The target is a polymerase nucleotidyl transferase domain-containing protein from Chromatiaceae.

Target sequence: MSATLSIDPQQRELLLTLLRQWLPGTAVWAYGSRVNGTARPNSDLDLVAFAPPTRRQLLPAAREALDESNLPFLVDLHGWDELPARFHDNIRSNYVVLQAVGPPELQRQ

Starting binder: QSPIEILLRILERIPGIDYKPLAAAVENENVDAALELVQDIQEDPDFQKAVEENGDALIKPVKKFKRALKEMRARLALQ

The two are predicted to dock like this:
């Protein structure tokens, strides 16, 4: 996959810091306009988190932290299982990894 | 005060910004039009200047406004 994410480096660093803090050990991918090259400067950033049942309760707090941050765009964060199934193939065809899951054993959950 | 009312009051005070089409789209519950209009306002040089002068005081209200619109769309879809 050669997709690139259309956000400024400083915005990327803030985003990654917030994801580490609020979604520790949870894989997060970016998709949508900022990945497929159609974003405007203030387009939302579409994210999907692969939060297993034990971490799903983290999603609301993570959304709030992103909303309260200095990121100049809305971050539209969804759990993988919250998205309509038809979105899954589109996401798999074009995404950027923002956060990998932690130790390999967490990835198998 | 709702995030919608907050942003509209802020926009009313920014010289050069025509907020009335956005207010009308919200009043008519036309969420997609409202989201597009907010995007256009964010790219307007007069709004960008206000952001440079006020920073977070404008960034967070815009994000909360967009969040409120997306929640409205979800509620309307349940009807």
């Amino acid at each position: 996959m050669s997709a690139t994410l259309s956000i400024d480096p400083q915005q990327r660093e803030l985003l990654l810091t917030l994801l580490r803090q609020w979604l520790p050990g949870t894989a997060v991918w970016a998709y949508g306009s900022r990945v497929n090259g159609t974003a405007r400067p203030n387009s939302d950033l579409d994210l999907v988190a692969f939060a297993p049942p034990t971490r799903r309760q983290l999603l609301p707090a993570a959304r709030e932290a992103l909303d309260e941050s200095n990121l100049p765009f809305l971050v539209d964060l969804h759990g993988w299982d919250e998205l309509p199934a038809r979105f899954h193939d589109n996401i798999r065809s074009n995404y950027v990894v923002l956060q990998a899951v932690g130790p390999p054993e967490l990835q198998r959950q | 005060q709702s995030p919608i009312e907050i942003l509209l009051r802020i926009l009313e005070r920014i010289p050069g910004i025509d907020y009335k089409p956005l207010a009308a789209a919200v009043e008519n519950e036309n969420v997609d039009a409202a989201l597009e209009l907010v995007q256009d306002i964010q790219e307007d040089p007069d709004f960008q200047k206000a952001v440079e002068e006020n920073g977070d005081a404008l960034i967070k209200p815009v994000k909360k406004f967009k969040r409120a619109l997306k929640e409205m769309r979800a509620r309307l879809a349940l009807q």

All structures here were modelled and all binding effects predicted, not measured.

## Round 1

R67N lowered computed binding. From helix 5, the binder's Arg67 had formed salt bridges with target Asp67 and Asp76 and hydrogen-bonded to the Val75 backbone. Asparagine kept a hydrogen bond to Asp67 and packing against Leu74, but was probably too short and neutral to do the rest.

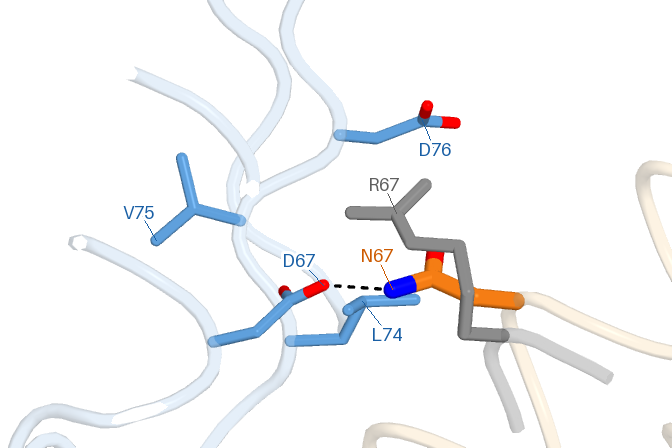
R67N beside target Asp67, Leu74, Val75 and Asp76, with the old side chain gray, the new one orange and the target blue. Here and below, any dashes link polar atoms that lie close in one sampled model; the discussion ignores those that don't recur across predictions.

## Round 2

With R67Y, the modelled interface deteriorated sharply. Tyrosine only grazed target Asp67, and the binder's Gln39, Lys60 and Lys63 each lost some packing. Besides removing the charge, the bulky ring may have unsettled the fit.

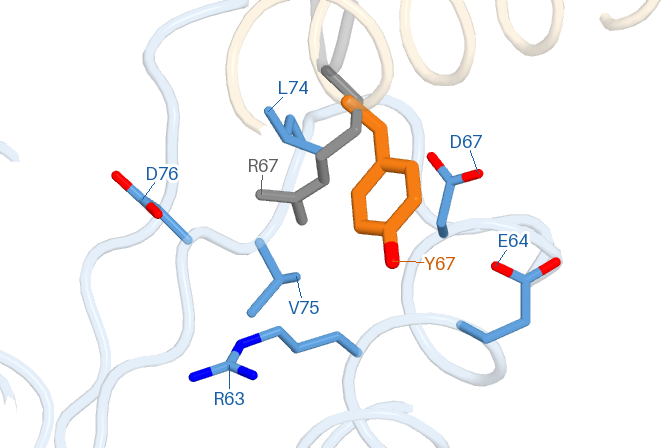
R67Y with target Asp67, Leu74, Val75 and Asp76.

## Round 3

E43K/D56T/K63Q/K66H was predicted to be very harmful, and no reliable binding mode emerged. Binder Glu43 had paired with target Arg40, Lys66 with target Asp44, and Lys63 with the backbone of the target's Leu66–Leu71 stretch. Any of these losses could have mattered.

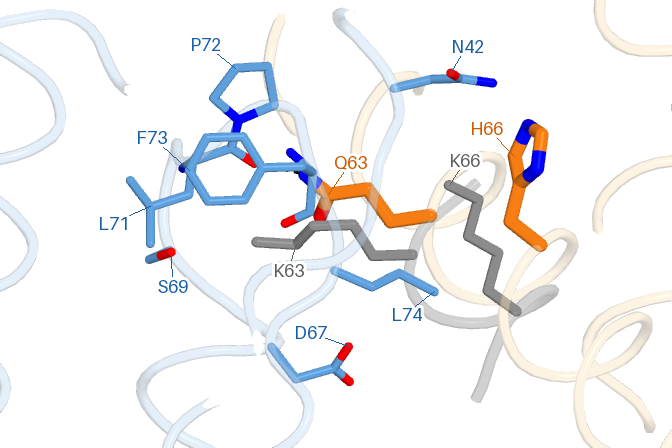
K63Q and K66H near target Asn42, Asp67, Leu71 and Leu74.

## Round 4

K63S sent computed binding steeply down, leaving the binder's placement uncertain. Its Lys63 had hydrogen-bonded to the backbone of target Leu66, Asp67, Ser69 and Leu71, where a helix runs into a loop. Exposed carbonyls at a helix end welcome an ammonium group, and serine presumably could not reach them.

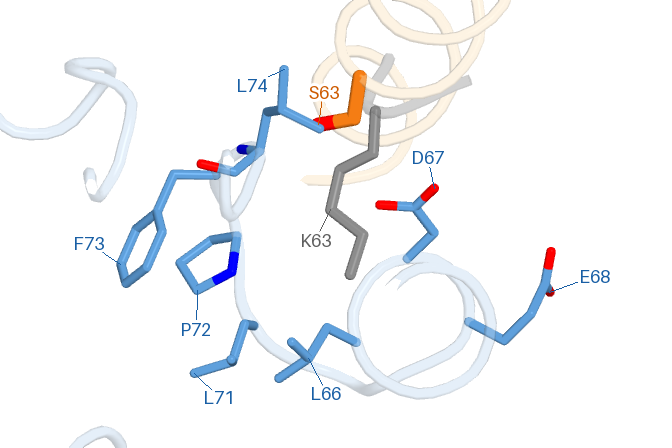
K63S with target Leu66, Asp67, Leu71 and Phe73.

## Round 5

Q42N/E43Q/K64R/K70L made the modelled interface deteriorate. The binder's new Asn42 still met target Asn42, and Arg64 preserved the salt bridge to target Glu68. However, binder residues 40 and 43 lost their salt bridges to target Arg40, and Leu70 gave up the lysine's bridges to target Asp44 and Asp76. Those losses were the likely cost, though no substitution could be singled out.

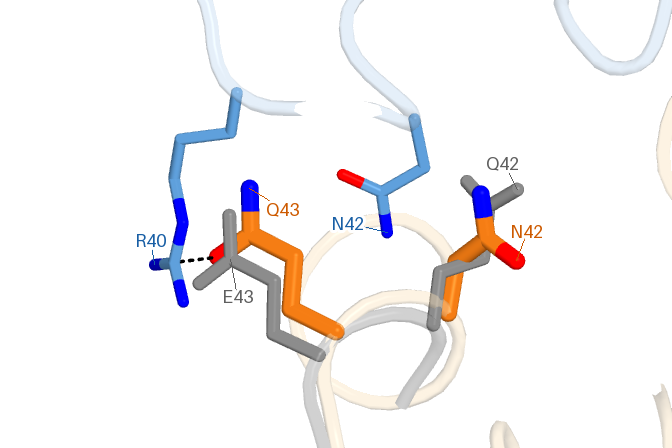
E43Q and Q42N beside target Arg40 and Asn42, with the old binder laid onto the new pose.

## Round 6

Computed binding fell heavily with K63R. Arginine still hydrogen-bonded to the backbone of target Asp67, Ser69 and Leu71, but lost the Leu66 bond, the additional bond to Ser69 and the packing against Asp67. Positive charge alone seemed insufficient: lysine's compact tip probably fitted better than a broad, flat guanidinium.

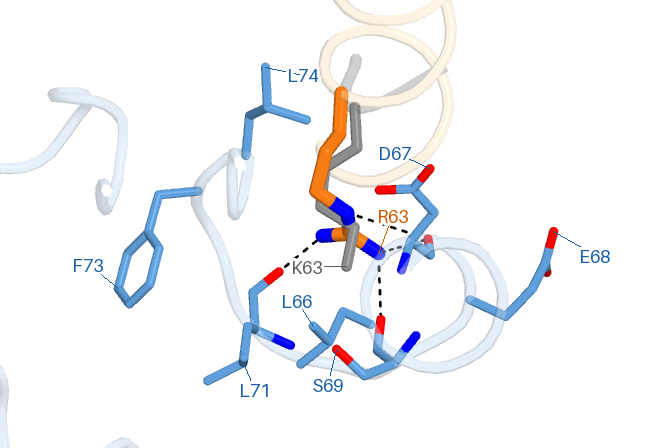
K63R with target Leu66, Asp67, Ser69 and Leu71.

## Round 7

E43R, in helix 3, was predicted to be harmful. It replaced a salt bridge to target Arg40 with a nearby positive charge. The binder's Asp40 also lost its bridge and Gln39 its packing, suggesting that repulsion loosened the whole patch.

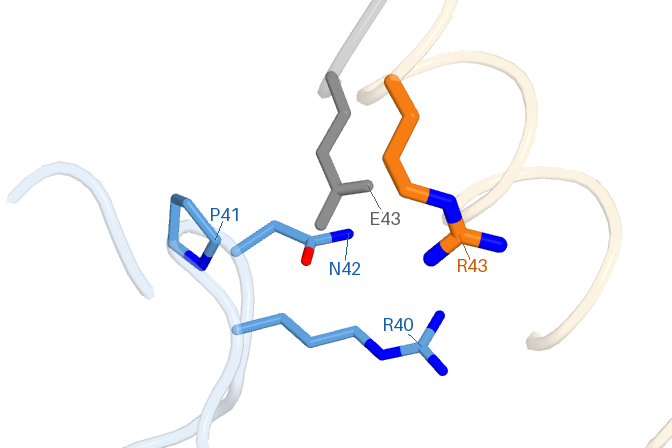
E43R near target Arg40, Pro41 and Asn42.

## Round 8

K63E drove computed binding far down, with no trustworthy arrangement of the complex. A carboxylate cannot donate the hydrogen bonds that the binder's lysine had supplied, and would probably be repelled by the target's backbone carbonyls.

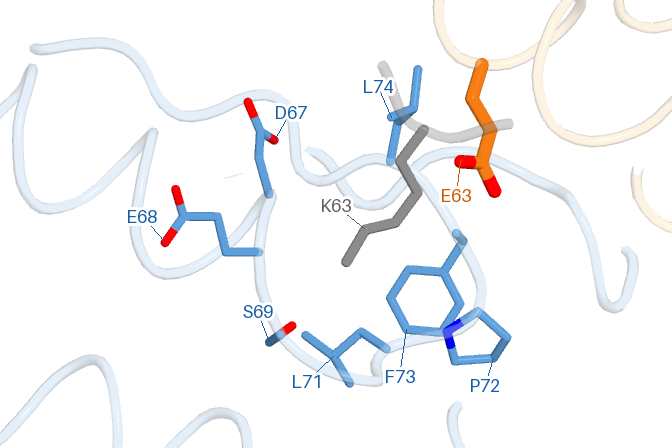
K63E with target Asp67, Glu68, Ser69 and Leu71.

## Round 9

The modelled interface deteriorated with R67A. Alanine merely brushed target Leu74, and the arginine's links to Asp67, Val75 and Asp76 disappeared. The penalty was milder than with tyrosine, suggesting that a small residue here cost contacts while a ring caused further disruption.

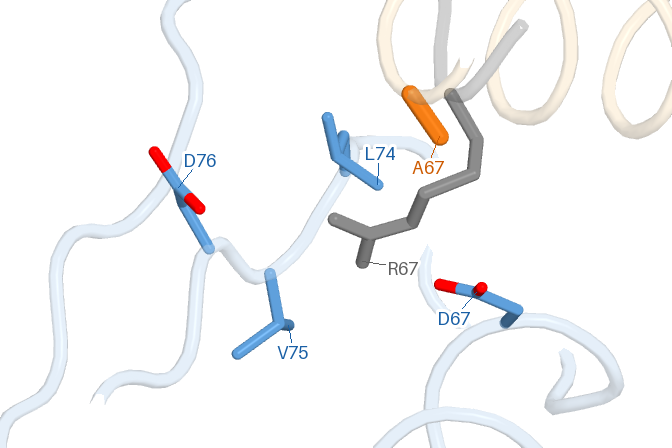
R67A beside target Asp67, Leu74, Val75 and Asp76.

## Round 10

D56Q raised computed binding and was carried into the working design. In helix 5, the binder's Asp56 had scarcely reached target Asn70, whereas glutamine packed against it and hydrogen-bonded to its backbone. The extra length and an amide able to donate a hydrogen bond plausibly explained the gain.

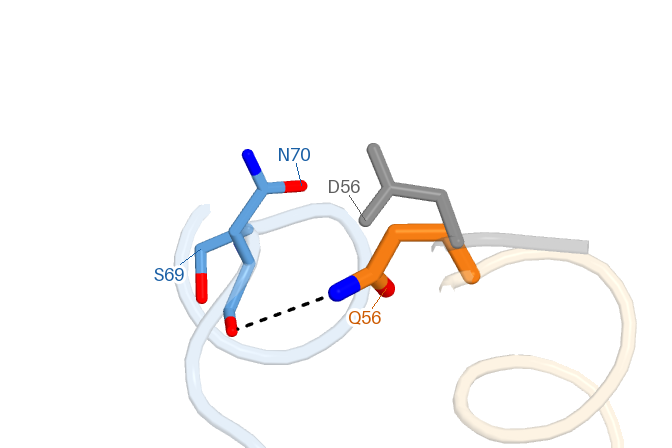
D56Q with target Ser69 and Asn70.

## Round 11

Q39L was predicted to be helpful and joined Gln56 in the working design. Like the glutamine before it, this helix 3 leucine packed against target Arg40 and Asn42. The unchanged partners left the gain unexplained, although leucine might sit more comfortably along the arginine's aliphatic stem.

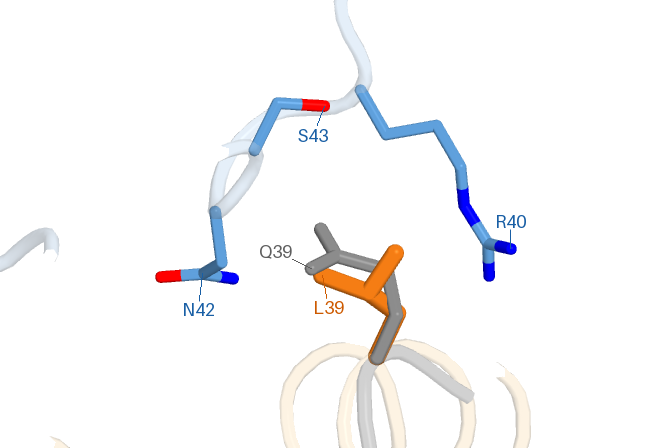
Q39L with target Arg40, Asn42 and Ser43.

## Round 12

E52K was predicted to be harmless, with no clear benefit, and was not kept. Neither side chain at this helix 4 position made lasting contact with the target, which probably explained why reversing the charge mattered so little.

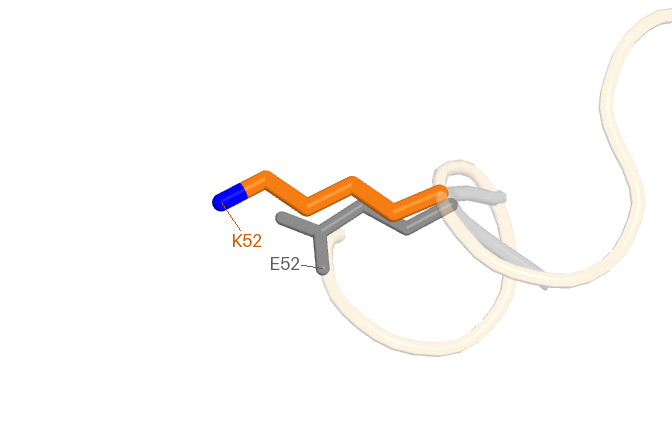
E52K, with no target residue close enough to be drawn.

## Round 13

Under K66D, computed binding plunged and the binder's position became unreliable. Its Lys66 had hydrogen-bonded to the backbone of target Asn42 and formed a salt bridge with target Asp44. Aspartate could do neither, and would likely repel Asp44.

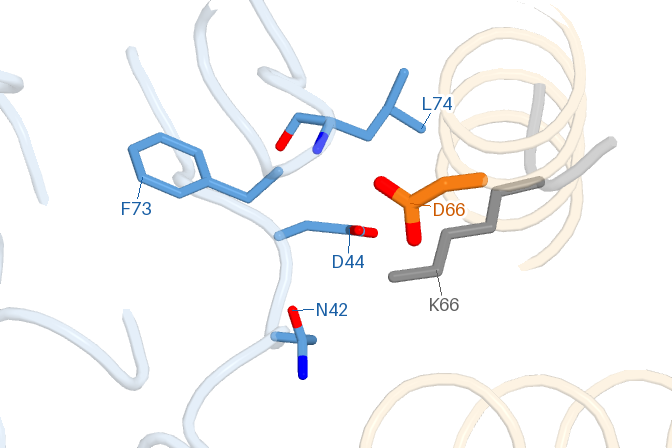
K66D near target Asn42, Asp44 and Leu74, with the variant laid onto the earlier design's pose.

## Round 14

E36S/E43Q/K60Y/K64N was predicted to be severely harmful, yielding no dependable complex. In the working design, binder Glu36 and Glu43 had both paired with target Arg40. Lys60 had bonded to the backbone of target Glu68, a residue Lys64 only skimmed. Stripping acids from around Arg40 was a plausible cause, but the effects could not be separated.

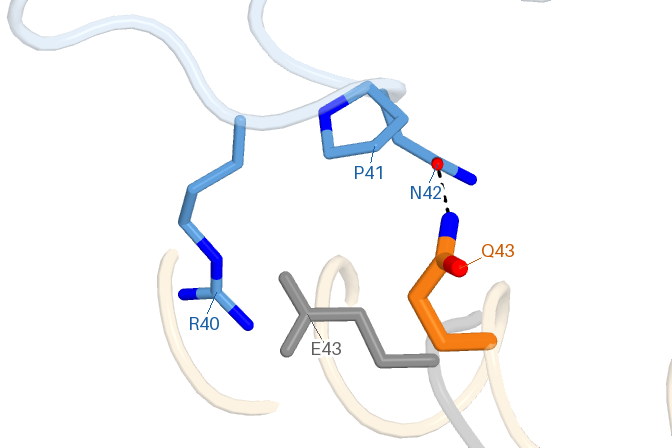
E43Q with target Arg40, Pro41 and Asn42.

## Round 15

The modelled interface improved with A23R/Q42Y/D46N/K64R, and the whole set entered the working design. Binder Tyr42 packed against target Pro41 as well as Asn42, and Arg64 turned a glancing contact with target Glu68 into a salt bridge. Binder Lys63 gained packing against target Leu71 and Pro72, while Lys60 and Lys70 lost some of theirs. Positions 23 and 46 made no persistent target contact, so Tyr42 and Arg64 were the likelier contributors, though neither was tested alone.

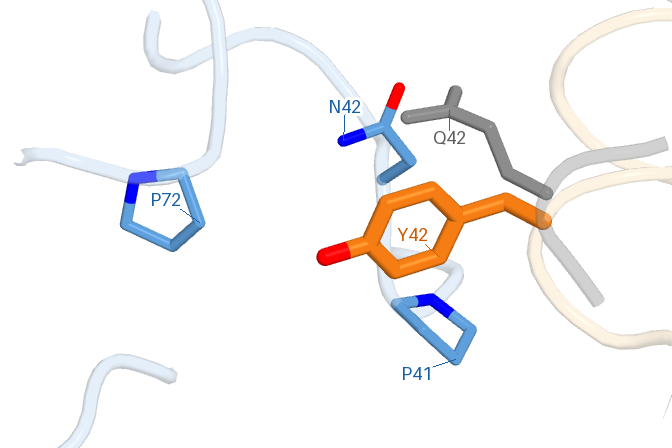
Q42Y with target Pro41, Asn42 and Pro72.

## Round 16

K63Y brought a large drop in computed binding. Tyrosine hydrogen-bonded to target Asp67 and still packed against Asp67, Phe73 and Leu74, but the lysine's backbone network vanished, as did binder Arg64's bridge to target Glu68. Packing apparently could not replace a well-placed ammonium group.

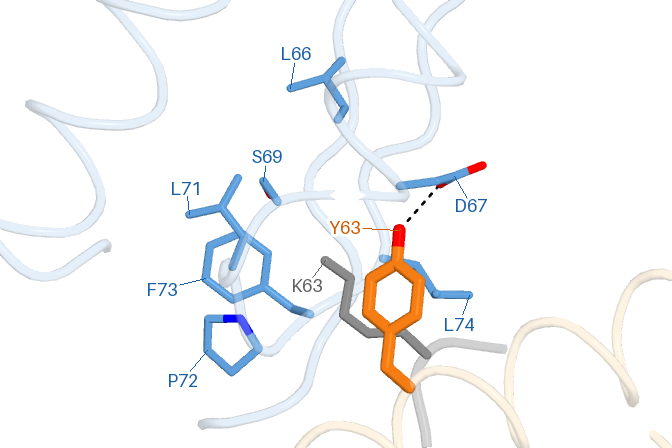
K63Y with target Asp67, Leu71, Phe73 and Leu74.

## Round 17

With E43V, the modelled interface deteriorated badly. Valine kept the packing against target Pro41 but lost the salt bridge to Arg40. Farther away, binder Gln56 lost its bond to target Asn70 and Lys63 some packing, hinting that Glu43 helped hold the binder in register.

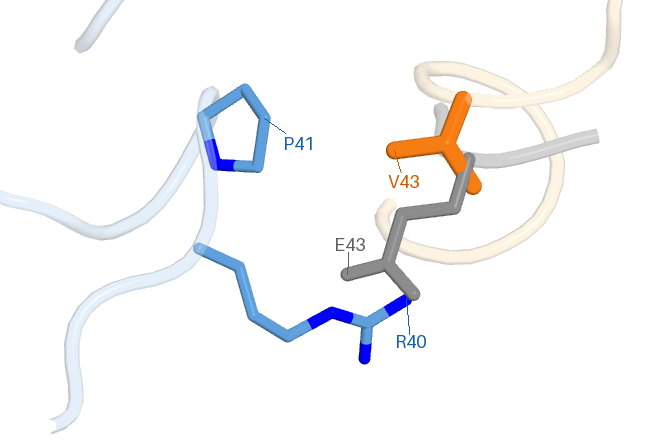
E43V beside target Arg40 and Pro41.

## What the target wants

The best design came from round 15 and carried A23R/Q39L/Q42Y/D46N/D56Q/K64R. Its predicted binding was far better than at the start, and its interface was modelled with confidence.

Final binder: QSPIEILLRILERIPGIDYKPLRAAVENENVDAALELVLDIYEDPNFQKAVEENGQALIKPVKRFKRALKEMRARLALQ

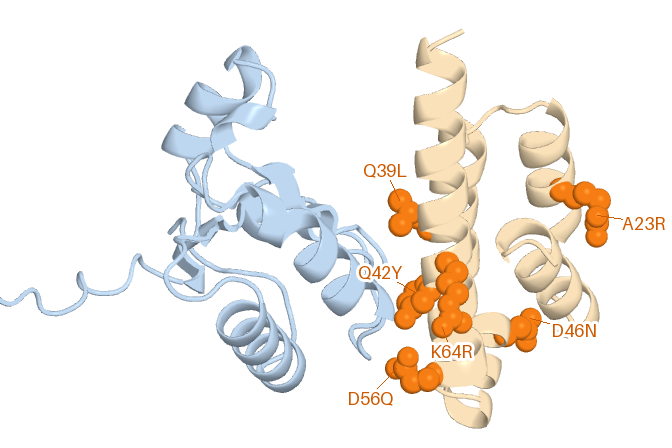
The final complex, with the target pale blue, the binder pale orange and side chains that differ from the start as orange spheres.

On binder helix 5, the predictions favored long, positively charged side chains. Position 63 needed lysine to engage the backbone of target Leu66, Asp67, Ser69 and Leu71, and even arginine was a poor substitute. Binder Lys66, Arg67 and Lys70 matched target Asp44, Asp67 and Asp76 while packing around Leu74. Nearby, Lys60 and Arg64 held target Glu68, and glutamine at 56 reached target Asn70.

On binder helix 3, the predictions favored acids around target Arg40: Glu43, accompanied by Glu36 and Asp40. Leucine suited position 39, and tyrosine at 42 packed against target Pro41 and Asn42, though its individual value remained uncertain.

The changes to avoid, by these predictions, were replacing binder Lys63, putting an acid at 66, placing a short or aromatic residue at 67, and removing or reversing the charge at 43.